Interviewer: The target is an ABM domain-containing protein from Acinetobacter, and the binder is an antibody Fv.

The target sequence is: MVKLSGQLICESEQELNIVIKCLPEHIKLTRQEQGCVSFEVKQSQNPLIWDVHEVFENRQSFENHQRRISGSVWGIKTQHIQRLYEITLD

The starting design is: VH: QVQLVQSGAEVKKPGASVKVSCKASGYRSNYGNINWMRQAPGQGLEWMGWINIFFGFTTYADKFQGRVTFTLDTSISTAYMELSRLRSDDTAVYYCARPYGSPDDDNYDIIWGQGTLVTVSS VL: DVVMTQSPLSLPVTLGQPASISCRSSQSYVDSDGYTYLHWYLQKPGQSPQLLIYEVSNRASGVPDRFSGSGSGTDFTLKISRVEAEDVGVYYCMQRVGDKDTFGQGTKLEIK

Co-folded model of the target and the binder:
């Protein structure tokens, strides 16, 4: 199991609006990936901060996910937004 | 000021390896990709691959698979490209590049390093 | 593998006249989100490349409005409405397909 948890931290309303616009398709596509066990991105009590929780079956599934998002709208449009993530490998 | 600063020019013999550094400054985000390109003298740009700066996953162009390795030292905001088993036709200027800003905010750009000349000669 | 073909490869232009550069992709590619990641770069003499146009038609930061991009499917065009001396250099198109990027061969723009 590969588990990712942490936060996506918007610095402005413009960054927040990008996340709101792009996130629904990102969640849909991620949950359809082979090896995605769970994928959850929820706005915290601070509206600029998003709590992220992801579980993938193995390292290969997680790498495949990361390769897909690098070329996606999500990856390109949000890459300037800060992440504070922690990864646990089982 | 946002910039990518690369290591200095190198002269290598065939069969050796070279490791080019690319240091980022002025970036707020710790996410995204650093792309590597090269340009042989008088030739066009050639994409070599990219590395994800947070997770370290790599994609290499097929031509370079098995000879190139991208690595990171996040403690000093620096990416590295190592090309092994050098040939004379690896003589080129090597570039790193990284996106900056937002496509939605009219401040989007792709920042390129200044280039690193690698000369491979006997 | 994607092949990007530029035309012309050499483009002599009189100052103040328009210029047009075409870029043809061997594959029609629209990402799953409906976007085409096709960019144009300018490499001025002795400099690193600089982004001009991203996602087919959007100008990068600081790029004058005399530069415009258009196209869809496999055919893309960069236009300069009125060429200036600082526009001299080599223009490259680049497309991302999946997780890989491919450059065109370049078009050298010169003032005649």
């Amino acid at each position: 199991m590969v588990k990712l948890s942490g936060q996506l931290i918007c610095e402005s309303e413009q960054e927040l609006n990008i996340v709101i616009k792009c996130l629904p398709e990102h969640i849909k596509l991620t949950r359809q990936e082979q090896g995605c066990v769970s994928f959850e991105v929820k706005q915290s009590q601070n509206p600029l901060i998003w709590d992220v929780h992801e579980v993938f079956e193995n390292r290969q599934s997680f790498e495949n996910h990361q390769r897909r998002i690098s070329g996606s709208v999500w990856g390109i449009k949000t890459q300037h937004i800060q992440r504070l993530y922690e990864i646990t490998l089982d | 000021q946002v910039q990518l600063v690369q290591s200095g020019a190198e002269v290598k013999k065939p069969g050796a390896s070279v490791k080019v550094s690319c240091k980022a400054s002025g970036y707020r985000s710790n996410y995204g990709n650093i792309n590597w390109m090269r340009q042989a003298p008088g030739q066009g740009l050639e994409w070599m691959g990219w590395i994800n700066i947070f997770f370290g996953f790599t994609t290499y162009a097929d031509k370079f698979q098995g000879r190139v390795t991208f690595t990171l030292d996040t403690s000093i905001s620096t990416a590295y490209m190592e090309l092994s088993r050098l040939r004379s036709d690896d003589t080129a200027v090597y570039y790193c590049a990284r996106p900056y800003g937002s496509p939605d905010d009219d401040n989007y750009d792709i920042i390129w390093g200044q280039g690193t000349l690698v000369t491979v000669s006997s | 593998d994607v092949v990007m073909t530029q035309s012309p490869l050499s483009l002599p232009v009189t100052l103040g006249q328009p210029a047009s550069i075409s870029c043809r992709s061997s594959q029609s590619y629209v990402d799953s989100d409906g976007y085409t990641y096709l960019h144009w770069y300018l490499q001025k003499p002795g400099q690193s490349p600089q982004l001009l146009i991203y996602e087919v038609s959007n100008r990068a930061s600081g790029v004058p409005d005399r530069f415009s991009g258009s196209g869809s499917g496999t055919d893309f065009t960069l236009k300069i409405s009125r060429v200036e001396a600082e526009d001299v250099g080599v223009y490259y198109c680049m497309q991302r397909v999946g997780d890989k990027d491919t450059f065109g061969q370049g078009t050298k723009l010169e003032i005649k």

Where does the antibody sit?

Designer: On a largely helical surface, chiefly F62 to Q79, and the neighboring strand out to I87. Target residues have no prefix, while H: and L: mark the antibody's heavy and light chains, each numbered sequentially. All structures and binding changes here come from a computational model, not from measurement.

Interviewer: What does H:Y31E + H:F55E do to the start, our first baseline?

Designer: It is predicted to impair binding severely. In the baseline, H:Y31 hydrogen-bonds to Q66 and lies against Q79 and R83, while H:F55 nestles among L4, F62, Q66, Y85 and I87. Carboxylates probably replace these rings poorly, though the design has no reliable structure to inspect.

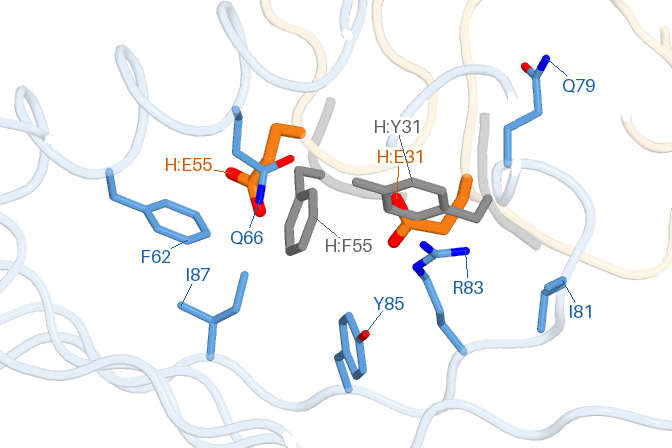
H:Y31E + H:F55E near F62, Q66, Q79 and Y85, with old side chains gray, new ones orange and target residues blue. Only one of the repeated predictions is pictured each time, with dashes for its possible hydrogen bonds; some don't hold up in repeat predictions, and the text doesn't count them.

Interviewer: And H:Y31Q + H:D104Y?

Designer: That is expected to be a much weaker binder. Its placement is uncertain, but it gives up both the H:Y31 ring and the charge that pairs H:D104 with K21 and K77. Either loss could matter.

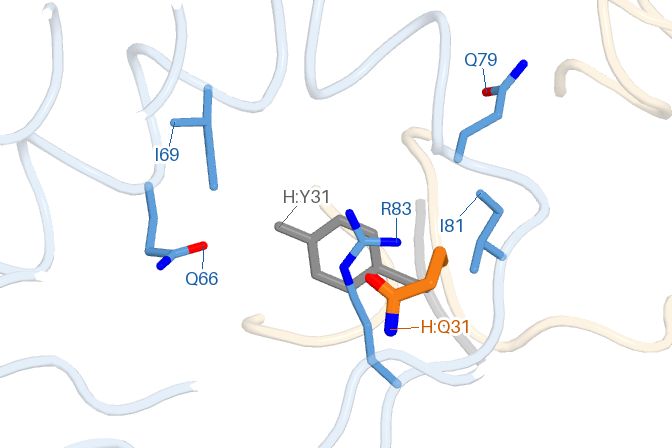
H:Y31Q beside Q66, Q79 and R83.

Interviewer: How about H:G32T + H:D105L?

Designer: Predicted binding is about the same, so the baseline stays. Threonine adds a hydrogen bond to Q79, and leucine rests against Q14 and I18. Elsewhere, H:N30 loses its bond to the R83 backbone and H:P103 leaves K77, perhaps offsetting the gains.

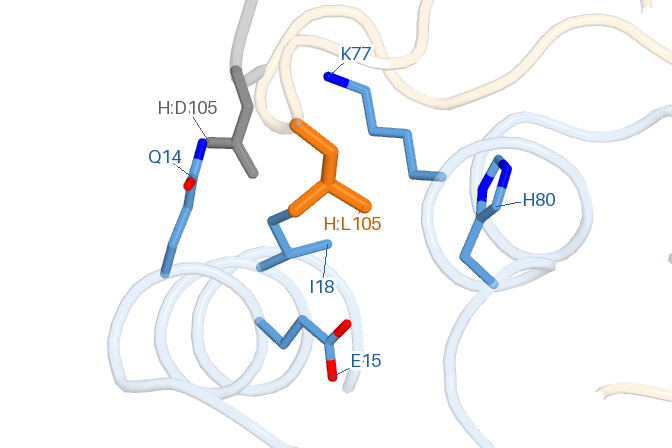
H:D105L beside Q14 and I18.

Interviewer: What happens with H:N30S + L:D33S?

Designer: The modelled interaction hardly changes. Hydrogen bonds to the backbones of R83 and V73 disappear, although L:S33 still touches V73 and L:S32 gains a bond to E25. Neither lost bond seems essential here.

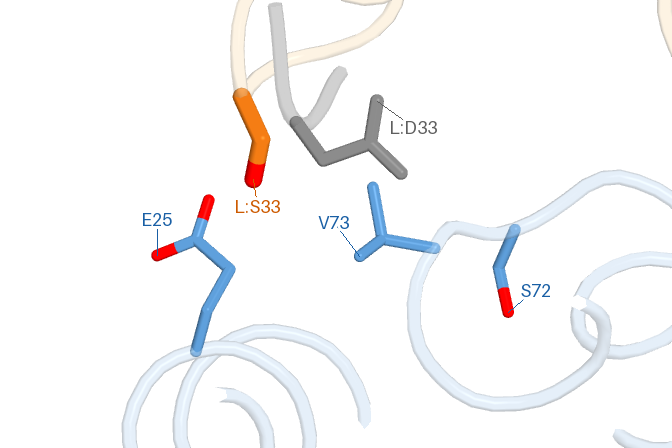
L:D33S near E25, S72 and V73.

Interviewer: And with H:S29N + L:D99R?

Designer: The pair is computed to be highly unfavorable, with no dependable pose. Little H:S29 bonds to the backbones of Q79 and I81, where asparagine may not fit. The other swap puts a positive charge near R67, which could repel it.

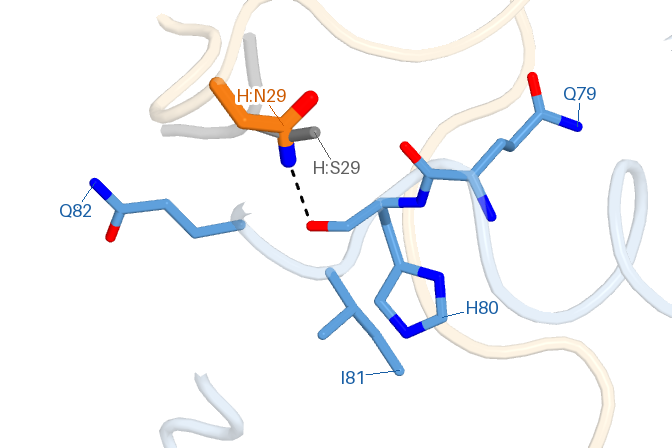
H:S29N beside Q79, H80 and I81.

Interviewer: What about H:R28Y + H:Y31Q?

Designer: The modelled interaction gets far weaker. The new contacts are uncertain, but tyrosine cannot replace the salt bridges from H:R28 to E11 and E15. The H:Y31 ring also goes, so the blame cannot be assigned.

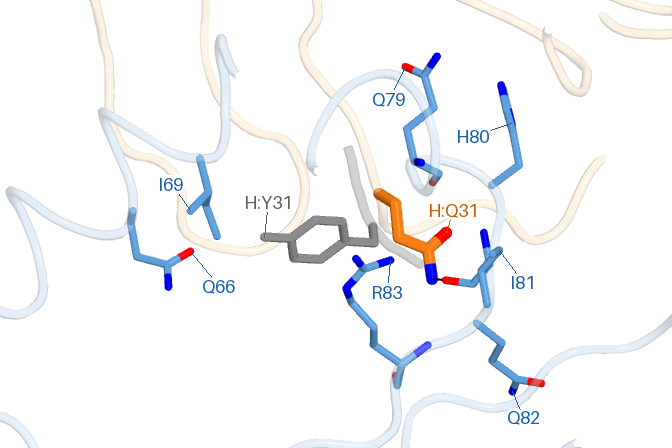
H:Y31Q among Q66, I69, Q79 and R83.

Interviewer: How does H:S102A + L:S32G fare?

Designer: It is computed to be roughly neutral and is not kept. Alanine settles against H80, while glycine only grazes E25 and L29, as serine does. Both hydroxyls apparently contribute little in this baseline.

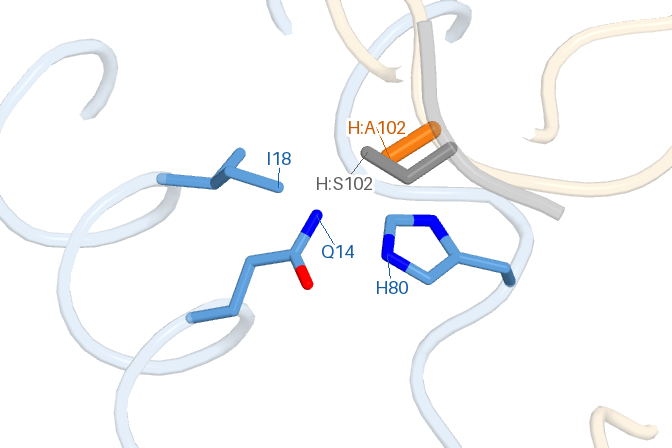
H:S102A near I18 and H80.

Interviewer: And H:F54Q + L:R96L?

Designer: This design is expected to be a far weaker binder, and it cannot be placed reliably. It removes the ring lying on Y85 and the arginine bonded to the S70 backbone, a bond that leucine's side chain cannot make.

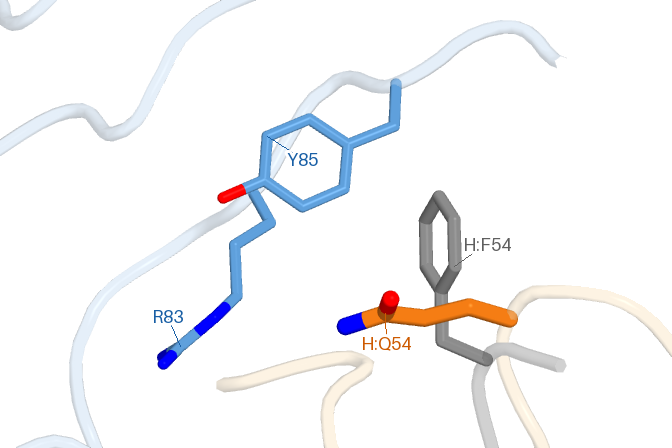
H:F54Q beside R83 and Y85.

Interviewer: What comes of H:S102T + L:D31H?

Designer: It is predicted to improve binding and becomes the baseline. Both old residues only skim the target. Threonine, with its extra methyl, packs against I18, and histidine hydrogen-bonds to the G71 backbone. The H:N33 backbone also gains a bond to Q79. Either swap could be responsible.

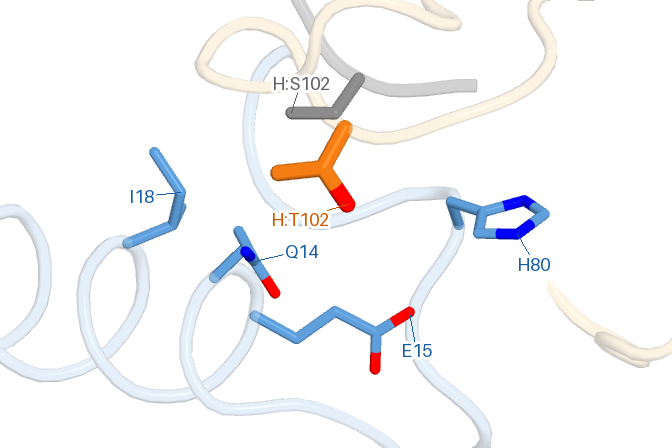
H:S102T near Q14, I18 and H80.

Interviewer: From there, H:R28S + H:F54V?

Designer: That is computed to be strongly unfavorable. H:R28 only brushes E11 and Q82 in this baseline, so its contacts explain little. Losing its charge, or shortening the side chain on Y85, might matter, but there is no trustworthy pose to check.

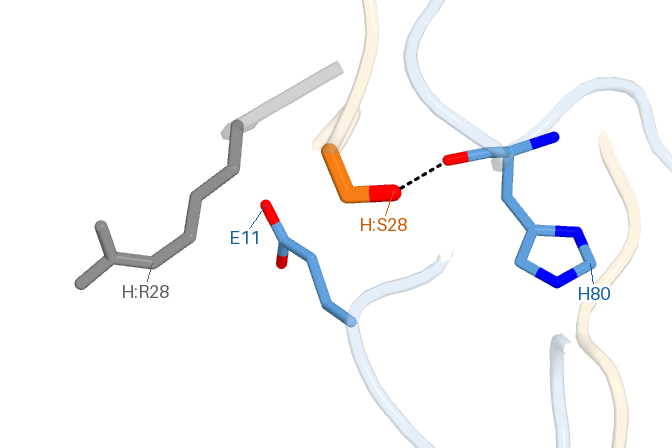
H:R28S near E11 and H80.

Interviewer: What about H:N30Q + L:H31I?

Designer: The modelled interaction gets weaker. H:N30 bonds to Q82 and R83, whereas the longer glutamine finds no lasting contact. Isoleucine lies against S72 and V73 but forfeits histidine's bond to G71. The added packing apparently cannot repay the lost bonds.

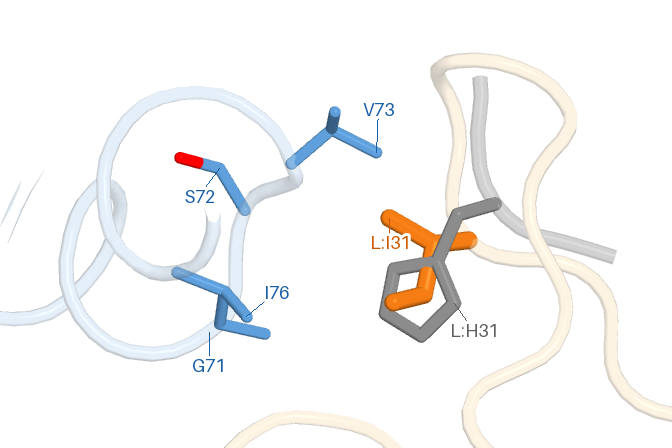
L:H31I beside G71, S72 and V73.

Interviewer: And H:F57I + L:Y37L?

Designer: This is expected to be a stronger binder, and both swaps carry forward. Isoleucine keeps E63 and Q66 while trading F62 for R67. Leucine gives up most of tyrosine's contact with V73 and I76, and H:N33 gains a bond to the S70 backbone. Smaller side chains may let the loops settle differently, though the contacts offer no clear explanation.

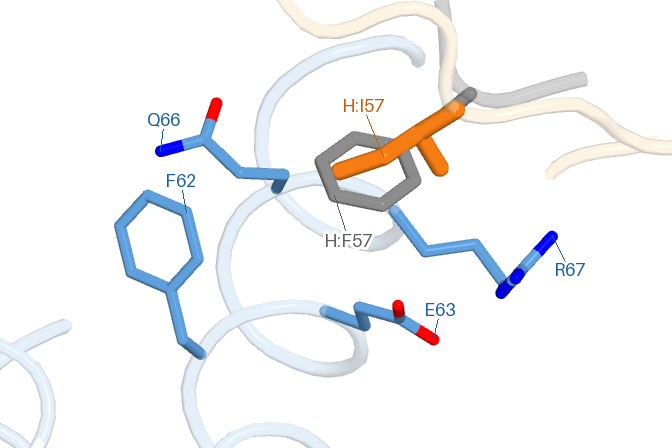
H:F57I among F62, E63, Q66 and R67.

Interviewer: How about H:F54I + H:T102S?

Designer: The modelled interaction gets stronger, making this the baseline. Isoleucine preserves the packing on Y85, so a ring seems unnecessary there. The restored serine stays against H80 but bonds to the K77 backbone instead of H80. Nearby, H:G101 gains a backbone bond to Q79, although some contacts go, including that between H:N33 and S70.

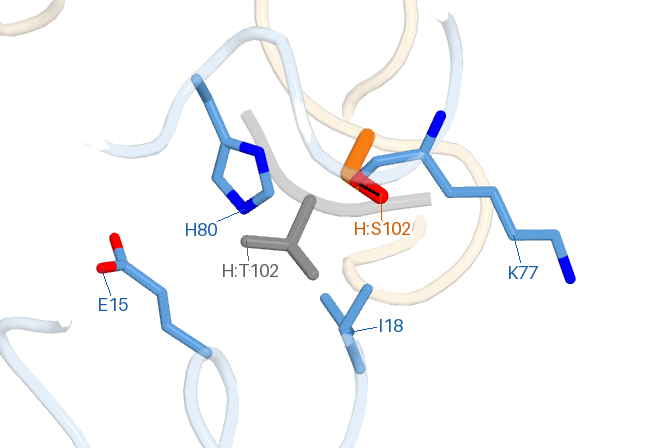
H:T102S beside K77 and H80.

Interviewer: What does H:F55E + H:G101Y do?

Designer: It is predicted to impair binding greatly. Glutamate bonds to Q66 but loses L4 and Y85, and its charge probably suits this largely hydrophobic patch poorly. Tyrosine lies against K77, Q79 and H80, possibly crowding H:S102, which loses its hold on K77 and H80.

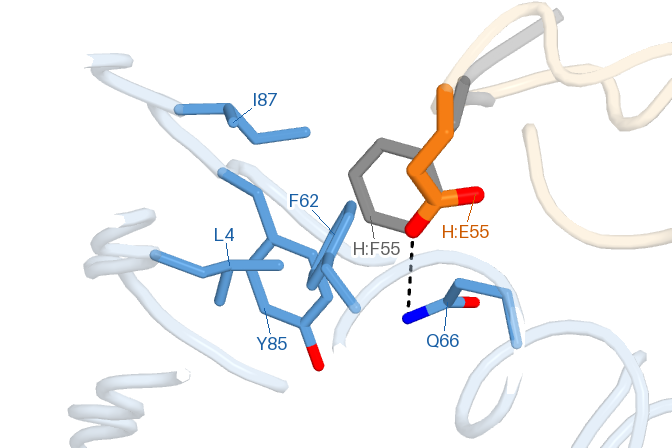
H:F55E among L4, F62, Q66, Y85 and I87.

Interviewer: And H:R28I + L:D33Q?

Designer: Those swaps are computed to be very unfavorable. In this baseline H:R28 forms salt bridges with E11 and E15 and bonds to the H80 backbone, all of which isoleucine loses. Glutamine exchanges a bond to the V73 backbone for one to E25. Since the L:D33S design tolerates losing that V73 bond, the arginine is the likelier cause.

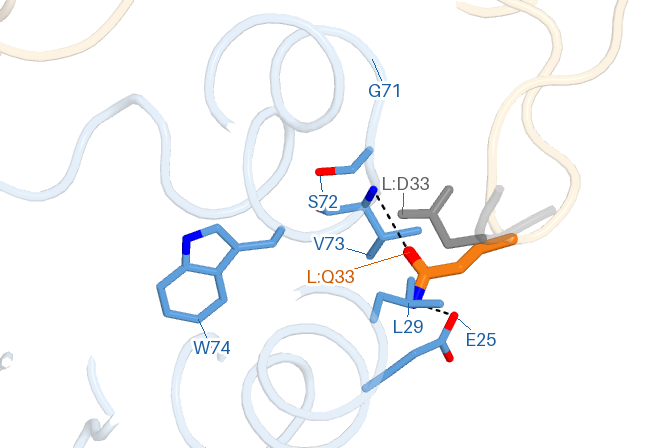
L:D33Q near E25, L29, S72 and V73.

Interviewer: Which design is best overall?

Designer: The one carrying H:F54I + H:F57I + L:D31H + L:Y37L, with H:S102 back as it starts. It has a confidently modelled interface and is expected to be a much stronger binder than the start.

Its sequence is: VH: QVQLVQSGAEVKKPGASVKVSCKASGYRSNYGNINWMRQAPGQGLEWMGWINIIFGITTYADKFQGRVTFTLDTSISTAYMELSRLRSDDTAVYYCARPYGSPDDDNYDIIWGQGTLVTVSS VL: DVVMTQSPLSLPVTLGQPASISCRSSQSYVHSDGYTLLHWYLQKPGQSPQLLIYEVSNRASGVPDRFSGSGSGTDFTLKISRVEAEDVGVYYCMQRVGDKDTFGQGTKLEIK

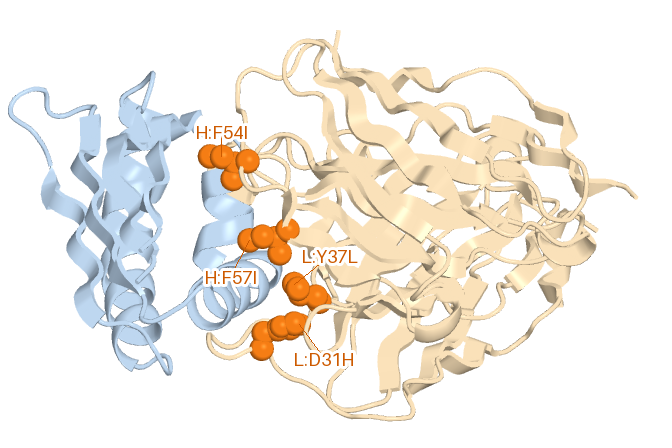
The final complex, with the target pale blue, the binder pale orange and side chains that differ from the start as orange spheres.

Interviewer: So what does this target want from a binder?

Designer: The swaps come in pairs, so single-position preferences are inferences. The predictions favor aromatic rings at H:F55, against L4, F62, Y85 and I87, and at H:Y31, against I69, Q79 and R83. They also favor complementary charges, with H:R28 facing E11 and E15, and H:D104 facing K21 and K77. Small polar H:S29 and H:N30 suit the backbone from Q79 to R83, and L:R96 supplies a bond to S70.

Around these, the predictions favor aliphatic side chains at H:I54, H:I57 and L:L37, and possibly histidine at L:H31, although its G71 bond is not evident in the final complex. They argue against acids in place of the two central rings, removing the paired charges, and adding bulk where small residues meet the target's backbone.